Interviewer: The target is a ROK family protein from Actinomycetes, or possibly one domain of it: MGAPGVVDPETGRVVAATDVLPGWSGTPVRDTLAGLTGLPVAVANDVRAMGLGEARRGAGAGFHRVLHVSVGTGVGGALTTGGRLDAGAHGTAGELAHLLVPERGPVPCGCGRHDHLEAAVSGPAIAATGDPGRAGALLGRALAGLLAVLDPDAVVVGGGVAQLGAPFLGAVAATFRAEALPPLRDVPILAARLGTDAPLVGAALLAKSAPEGSTR

The starting minibinder is: MRYFSESSRERLYRAFEAIAEFLEEQGIISKEQKEKFLKKVYEVLEEASEGEDEDDVIIKLFKLLRDLLKANGVKNADGYFFIFADIIRALQ

A model of the two together, with the target as the first chain:
Amino acid sequence: MGAPGVVDPETGRVVAATDVLPGWSGTPVRDTLAGLTGLPVAVANDVRAMGLGEARRGAGAGFHRVLHVSVGTGVGGALTTGGRLDAGAHGTAGELAHLLVPERGPVPCGCGRHDHLEAAVSGPAIAATGDPGRAGALLGRALAGLLAVLDPDAVVVGGGVAQLGAPFLGAVAATFRAEALPPLRDVPILAARLGTDAPLVGAALLAKSAPEGSTR
Amino acid sequence: MRYFSESSRERLYRAFEAIAEFLEEQGIISKEQKEKFLKKVYEVLEEASEGEDEDDVIIKLFKLLRDLLKANGVKNADGYFFIFADIIRALQ
Repeated sequence: MGAPGVVDPETGRVVAATDVLPGWSGTPVRDTLAGLTGLPVAVANDVRAMGLGEARRGAGAGFHRVLHVSVGTGVGGALTTGGRLDAGAHGTAGELAHLLVPERGPVPCGCGRHDHLEAAVSGPAIAATGDPGRAGALLGRALAGLLAVLDPDAVVVGGGVAQLGAPFLGAVAATFRAEALPPLRDVPILAARLGTDAPLVGAALLAKSAPEGSTR
Repeated sequence: MRYFSESSRERLYRAFEAIAEFLEEQGIISKEQKEKFLKKVYEVLEEASEGEDEDDVIIKLFKLLRDLLKANGVKNADGYFFIFADIIRALQ
């Protein structure tokens, strides 16, 4: 469960927000703020903000199609095309946490199943093994397969685990290059540039949109 | 692409005023903190140049909001800026 928790689109209330503002669980955020503004308020998932920020102001700037990967407590993904979020039909485009990865034995995932990328590559997983190079190799292998499907210009890797630098990111890049289809081999695997500012920058970029036809 | 203008100033101030009022009503910030925050918001909006990229102005304002929330013990505040972005968008 990422910050800011989940807002139920039917009720406009915060659900499952135990690590957020005190008293936010059950808070009628949408209705309260709609009442103050007199306008409808839509709720978006915050996971995508990091990718948008990097695509427009960070390491993804200058590339057309970018896969953004965030590795921290969990593993998240997002796609941008032309500097805009590519949400997909259900808002899940770019998600990769539940890709199956080969590990020895069943590796429990927080979702209740086994052998997901997130279970092997997250910050908690690395802390348990003490081996960021192995986690990086697993992510690189997963990317080698995934990029044949997504065919992006670049991959941007962020999150707290990416801050480990070469032990993790070097292993990602090396394994990706060794296993990728030849046309994809030189797709760059870039470190995210905006750090802790990325979600805030992404949110700001979304805030300016004019939802009712900007050309009227 | 949206450039900062006089109408931007009014809309953004109102949006951040609504956010700050919400935070005060929830007991997250005091009335005094709200007043100080809104003074800083006003100053950023007054210093913004006409023709500046509006995104850059909003980024500055979100950084002020992040500082306010962190000063009041809010963990992982960065994850909630999508909610605040929706408020700004709704006021356009």

Designer: Every structure and outcome here is a model's prediction, not a measurement.

Interviewer: What about p.Phe62Tyr/p.Val74Ala/p.Ala85Val? The binder's Phe62 rests on target Leu200, Ala203 and Ala204, Val74 on Leu21, and Ala85 on Ala203 and Ala207.

Designer: This candidate is predicted to impair binding severely, and the model cannot place it reliably. An added hydroxyl and a branched side chain may crowd the target's alanine-rich helix, though no change is tested alone.

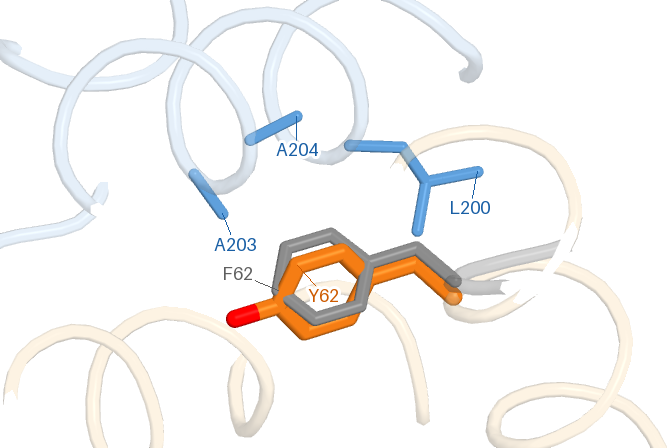
Position 62 in p.Phe62Tyr (old side chain gray, new orange) beside target Leu200, Ala203 and Ala204 (blue). These views use one predicted model apiece and draw its polar contacts as dashes; the text goes by what most predictions agree on, which may be fewer bonds.

Interviewer: And p.Tyr80Leu/p.Phe82Trp/p.Leu91Ala? Tyr80 meets target Pro4, Val20 and Trp24; Phe82 meets Asp46, Ala49, Ala203 and Leu206; Leu91 meets Leu39.

Designer: Predicted binding is about unchanged, so the start stays. Leu80 moves to target Val6, Trp82 keeps the old partners except Asp46, and Ala91 loses contact. The Leu39 contact may be dispensable.

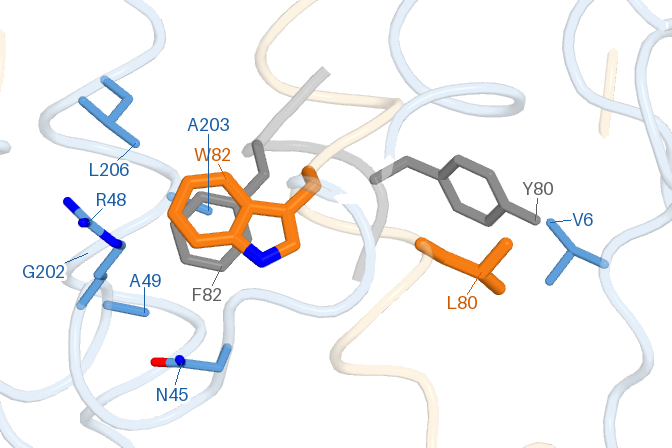
The changes p.Phe82Trp/p.Tyr80Leu near target Val6, Ala49, Ala203 and Leu206.

Interviewer: Take p.Phe22Met/p.Gly79Ser/p.Tyr80Leu. Phe22 lies against target Trp24, Val29, Thr32 and Leu33, Gly79 grazes Pro4, and Tyr80 sits as before.

Designer: This is predicted to improve binding and becomes the running best. The binder repositions, and none of the new residues holds a lasting contact, so the contacts don't explain the gain.

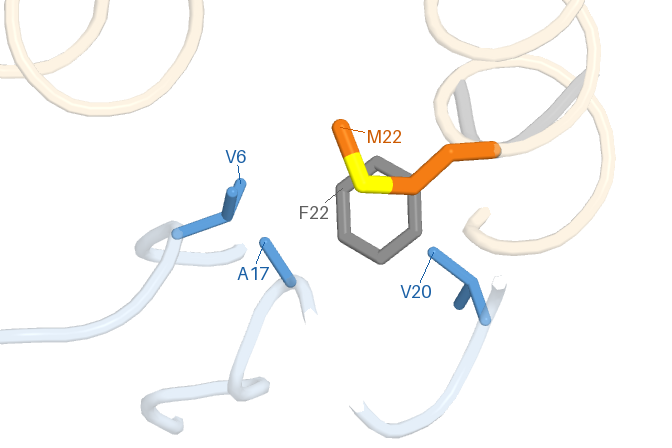
The change p.Phe22Met near target Val6, Ala17 and Val20, with the old binder overlaid on the new pose.

Interviewer: What of p.Ala18Lys/p.Val74Ser/p.Phe82Asn? Of these, only Phe82 now engages the target, at Val43, Ala49, Ala203 and Leu206.

Designer: It is far less likely to bind, by the model. Asn82 only brushes target Ala203 and Leu206, and the other two stay clear. A small polar side chain probably fills this largely nonpolar patch poorly.

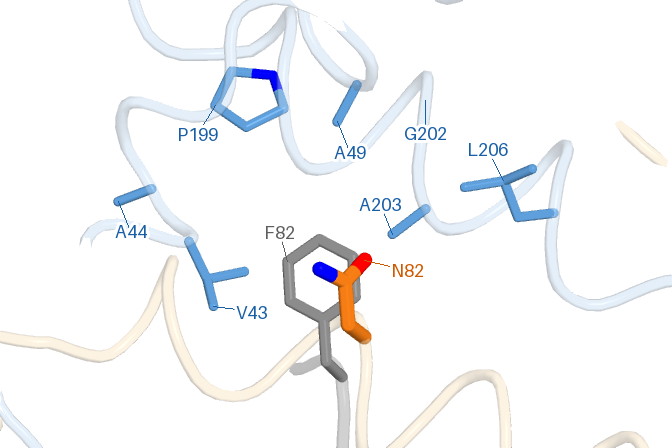
The change p.Phe82Asn near target Val43, Ala49, Ala203 and Leu206.

Interviewer: Consider p.Leu12Val/p.Phe82Trp/p.Ile83Pro. Again, only Phe82 has steady partners.

Designer: The combination is predicted to impair binding. Trp82 reaches the target's Arg48, Ala49, Leu85 and Leu206 as the binder moves. Proline could distort the binder's fourth helix, but the larger ring may also contribute.

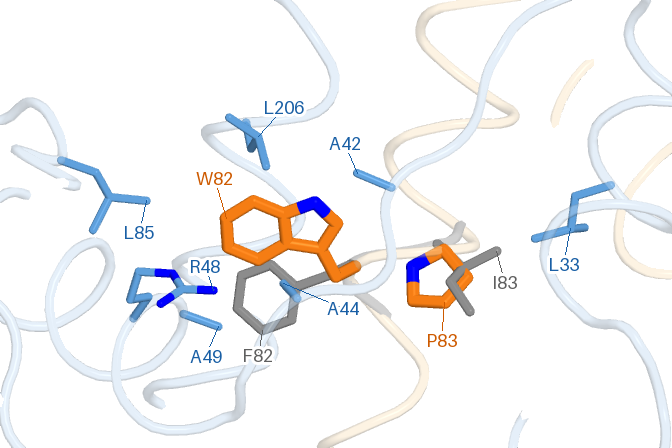
The changes p.Phe82Trp/p.Ile83Pro near target Arg48, Ala49, Leu85 and Leu206, with the old binder overlaid.

Interviewer: How about p.Asp55Asn/p.Ala90Val/p.Leu91Phe? Asp55, in the binder's third helix, forms salt bridges with target Arg56 and Lys208; the others touch nothing consistently.

Designer: By the model, this candidate is less likely to bind. Asn55 still leans on target Leu205 and Lys208, but a neutral amide cannot form salt bridges, which is the likely cost.

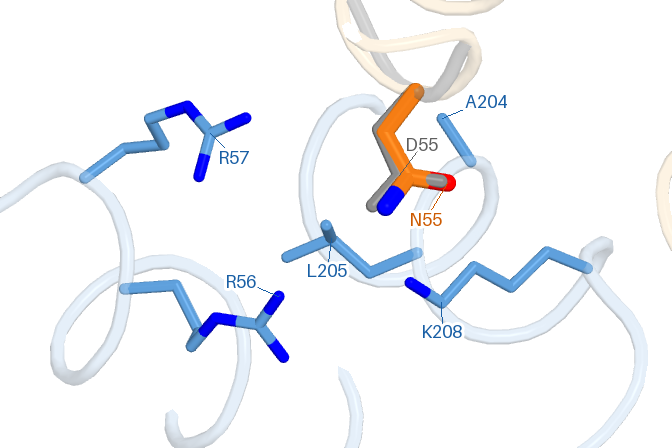
The change p.Asp55Asn near target Arg56, Leu205 and Lys208, with the old binder overlaid.

Interviewer: And p.Ile83Val/p.Ala85Ile/p.Leu91His, where only Ala85 has a regular partner, target Ala207?

Designer: These changes are predicted to impair binding sharply. Val83 finds target Leu33 and Ile85 adds Leu206, but binder Ile58 leaves Ala207 and Asp78 leaves Pro199. Bulk at 85 may wedge the helices apart, consistent with the earlier valine candidate.

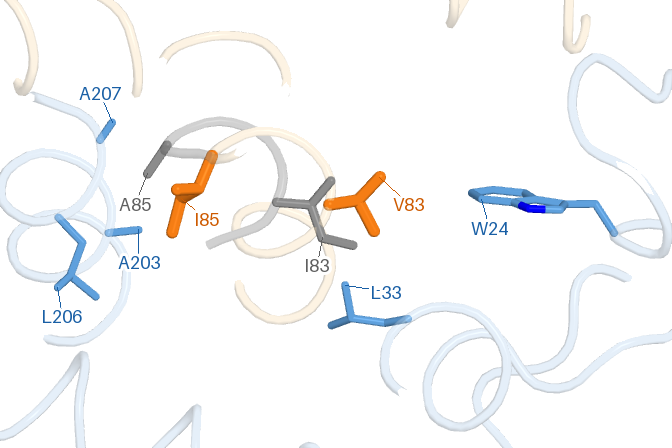
The changes p.Ile83Val/p.Ala85Ile near target Leu33, Leu206 and Ala207, with the old binder overlaid.

Interviewer: What happens with p.Phe62Leu/p.Asp78Leu? Phe62 covers target Leu200, Ala203 and Ala204, while Asp78 touches Pro199.

Designer: The model makes it much less likely to bind. Leu78 keeps target Pro199, but Leu62 loses Ala203. Alanines leave a shallow surface that a phenyl ring may cover better, though either change could be responsible.

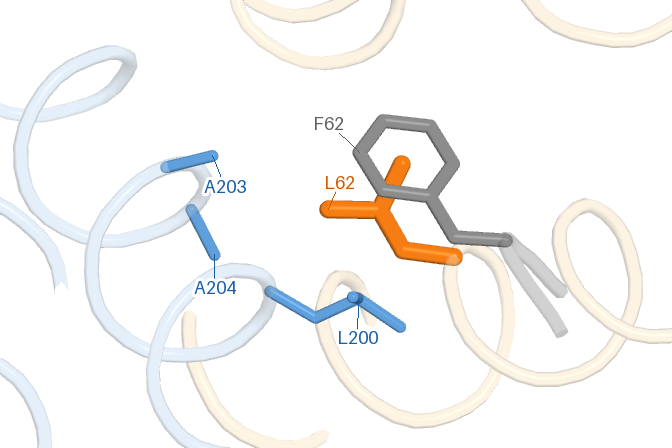
The change p.Phe62Leu beside target Leu200, Ala203 and Ala204.

Interviewer: Take p.Asp55Tyr/p.Ile83Thr/p.Arg89Lys. Asp55 pairs with target Arg56 and Lys208, Ile83 is free, and Arg89 hydrogen-bonds to Leu206's backbone.

Designer: It is predicted to impair binding greatly, with no dependable placement. Losing the charge at 55 is again a plausible cause, perhaps compounded by tyrosine's bulk or lysine's shorter reach.

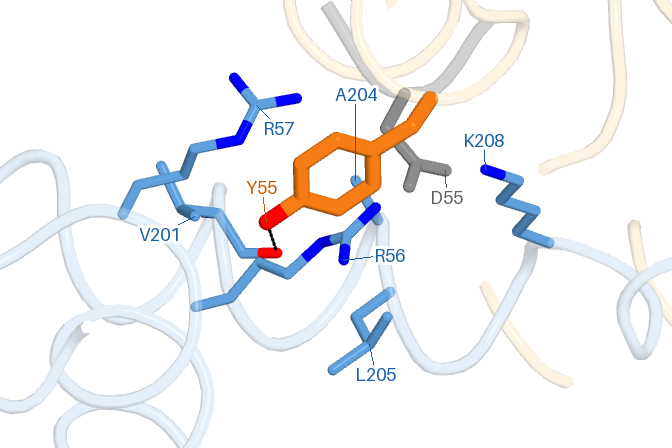
The change p.Asp55Tyr near target Arg56, Leu205 and Lys208.

Interviewer: What about p.Ile59Trp/p.Val74Met/p.Leu80Trp? Ile59 touches target Val201 and Ala204; the others lack stable contacts.

Designer: Predicted binding holds level, so the running best stands. Trp59 spreads over target Asp197, Leu200 and Val201, and Trp80 reaches Trp24, Arg30 and Leu33. Binder Lys63 loses Asp197 and Leu200, so gains and losses may cancel.

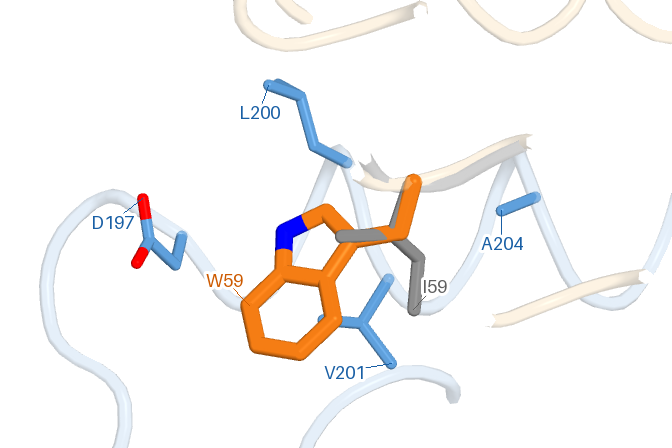
The change p.Ile59Trp near target Asp197, Leu200 and Val201, with the old binder overlaid.

Interviewer: And p.Phe4Met/p.Lys63Phe? Phe4 makes no regular contact; Lys63 forms a salt bridge with target Asp197 and touches Leu200.

Designer: This candidate is more likely to bind, by the model, and is carried forward. Met4 stays clear, while Phe63 lies across target Asp197, Leu200 and Val201. In the adjusted pose, binder Phe62 gains Ala207 and Ile59 trades Ala204 for Leu205. Covering nonpolar surface plausibly outweighs the lost salt bridge.

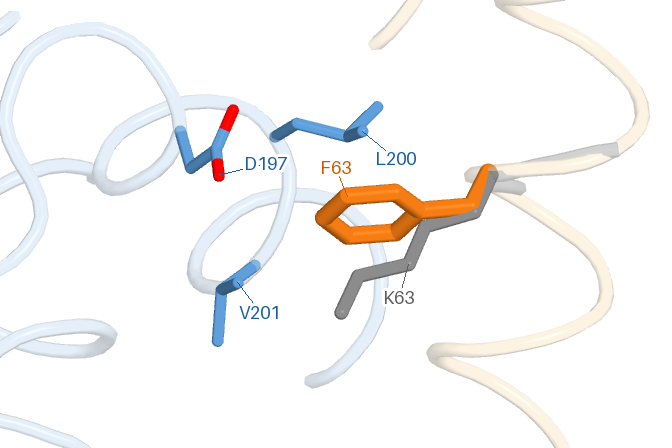
The change p.Lys63Phe near target Asp197, Leu200 and Val201, with the old binder overlaid.

Interviewer: Consider p.Ile58Val/p.Leu80Phe/p.Phe82Glu. Ile58 meets target Ala204, Ala207 and Lys208; Leu80 now meets Leu36; Phe82 meets Asp46 and Ala49.

Designer: Together they are predicted to impair binding. Val58 loses target Ala207, Phe80 switches to Leu21 and Trp24, and Glu82 lands near Asp46. Repulsion between those acids is a likely factor.

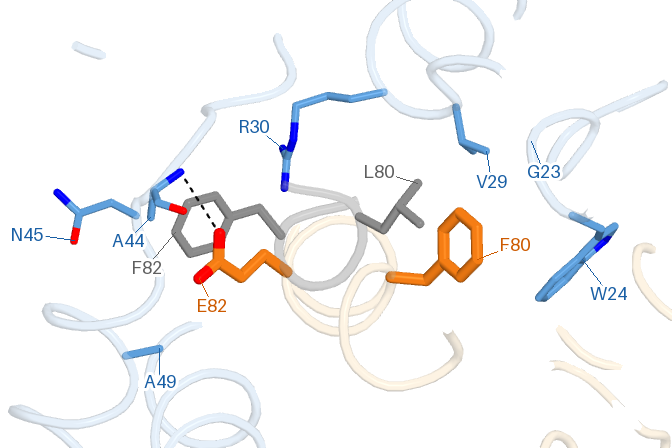
The changes p.Phe82Glu/p.Leu80Phe near target Trp24, Asn45 and Ala49.

Interviewer: What of p.Gln26Phe/p.Asp78Leu/p.Phe82His? Gln26 lies along target Val29, Arg30 and Leu33, Asp78 skims Pro199, and Phe82 sits as before.

Designer: Predicted binding scarcely moves, and nothing is kept. Phe26 retains the same partners, Leu78 settles on target Pro199, and His82 makes only glancing contacts. Leucine seems tolerable at 78, pointing toward p.Phe62Leu in the earlier loss.

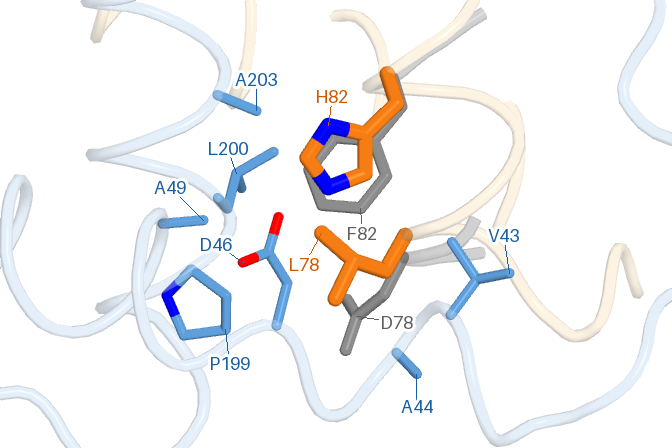
The changes p.Phe82His/p.Asp78Leu near target Asp46, Ala49 and Pro199.

Interviewer: How about p.Asp53Thr/p.Asp56Ala/p.Leu91Ile? Both aspartates form salt bridges with target Arg57; Leu91 is unengaged.

Designer: The model rates this less likely to bind. Thr53 and Ala56 hardly reach target Arg57, while Ile91 picks up Pro4. That contact probably cannot compensate for the lost charge pairing.

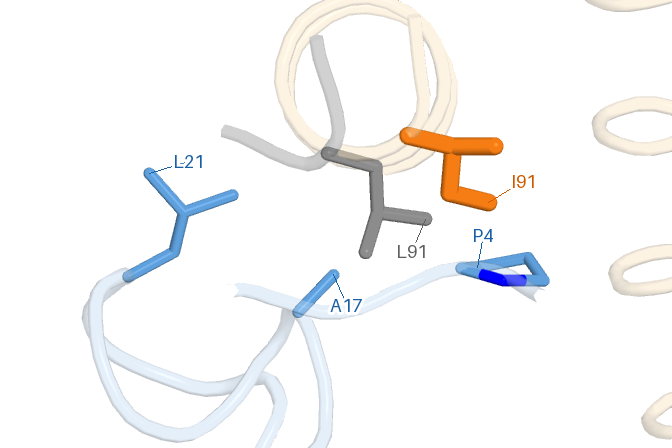
The change p.Leu91Ile near target Pro4, Ala17 and Leu21.

Interviewer: Take p.Ala18Ile/p.Ile58Leu/p.Asp78Asn. Ala18 touches target Leu21; Ile58 touches Ala204, Ala207 and Lys208; Asp78 skims Pro199.

Designer: This is predicted to improve binding and becomes the running best. Ile18 meets target Val6, Leu58 keeps Ala204 and Lys208, and Asn78 nestles against Asp46 and Pro199. Binder Phe82 also gains Asn45. Removing a negative charge near Asp46 may help, though the changes cannot be separated.

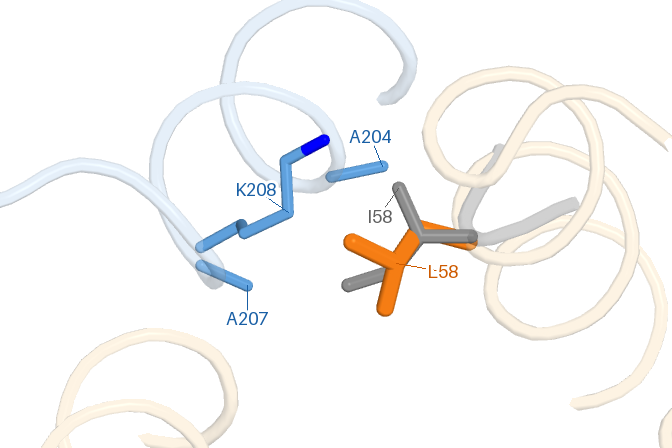
The change p.Ile58Leu beside target Ala204, Ala207 and Lys208.

Interviewer: And p.Gln26Asn/p.Phe82Trp? Gln26 hydrogen-bonds to target Val29's backbone; Phe82 contacts Asn45, Asp46, Ala49 and Ala203.

Designer: The pair is predicted to impair binding. The shorter Asn26 loses that bond and just grazes target Trp24, while Trp82 exchanges Ala203 for Ala44 and Leu206. Either could matter, since tryptophan's earlier results are mixed.

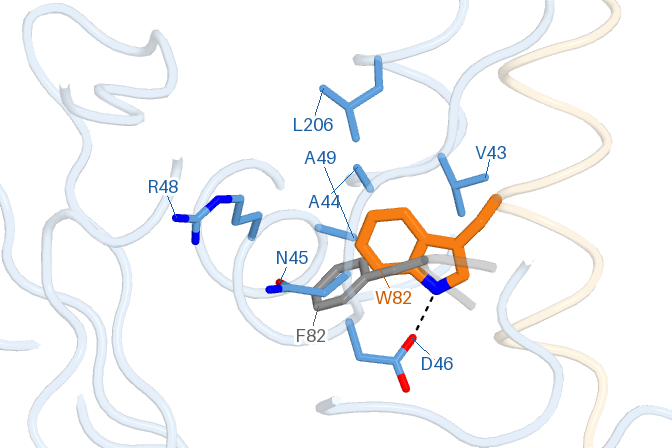
The change p.Phe82Trp near target Ala44, Asn45, Asp46, Ala49 and Leu206.

Interviewer: Which design is best overall?

Designer: It carries p.Phe4Met/p.Ala18Ile/p.Phe22Met/p.Ile58Leu/p.Lys63Phe/p.Asp78Asn/p.Gly79Ser/p.Tyr80Leu. With a confidently modelled interface, it is predicted to bind far better than the start.

Its sequence is: MRYMSESSRERLYRAFEIIAEMLEEQGIISKEQKEKFLKKVYEVLEEASEGEDEDDVLIKLFFLLRDLLKANGVKNANSLFFIFADIIRALQ

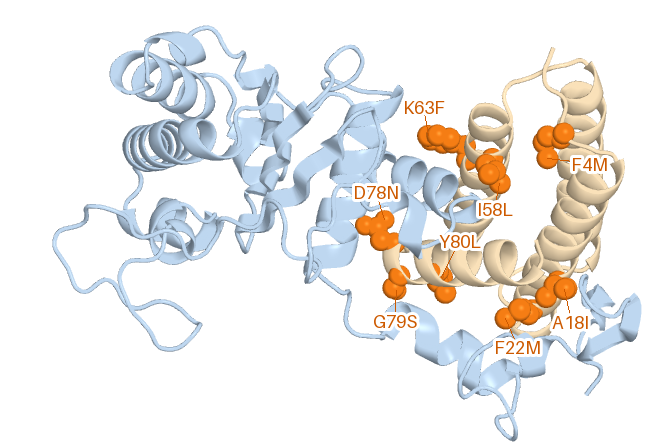
The final complex, with the target pale blue, the binder pale orange and changed side chains as orange spheres.

Interviewer: So what does this target want?

Designer: The predictions favor nonpolar cover over the target helix around Leu200 to Ala207: phenylalanine at binder positions 62 and 63, aliphatic residues at 58 and 59, and a small alanine at 85. They favor acids at 53, 55 and 56 facing target Arg56, Arg57 and Lys208. Near target Asp46, they prefer Phe82 and neutral Asn78. Binder Arg66 pairs with Asp197, while Gln26 and Arg89 hydrogen-bond to the target's backbone.

They argue against replacing Phe62, enlarging Ala85, neutralizing those acids, or putting asparagine or glutamate at 82. Every candidate combines changes, so these preferences remain inferences.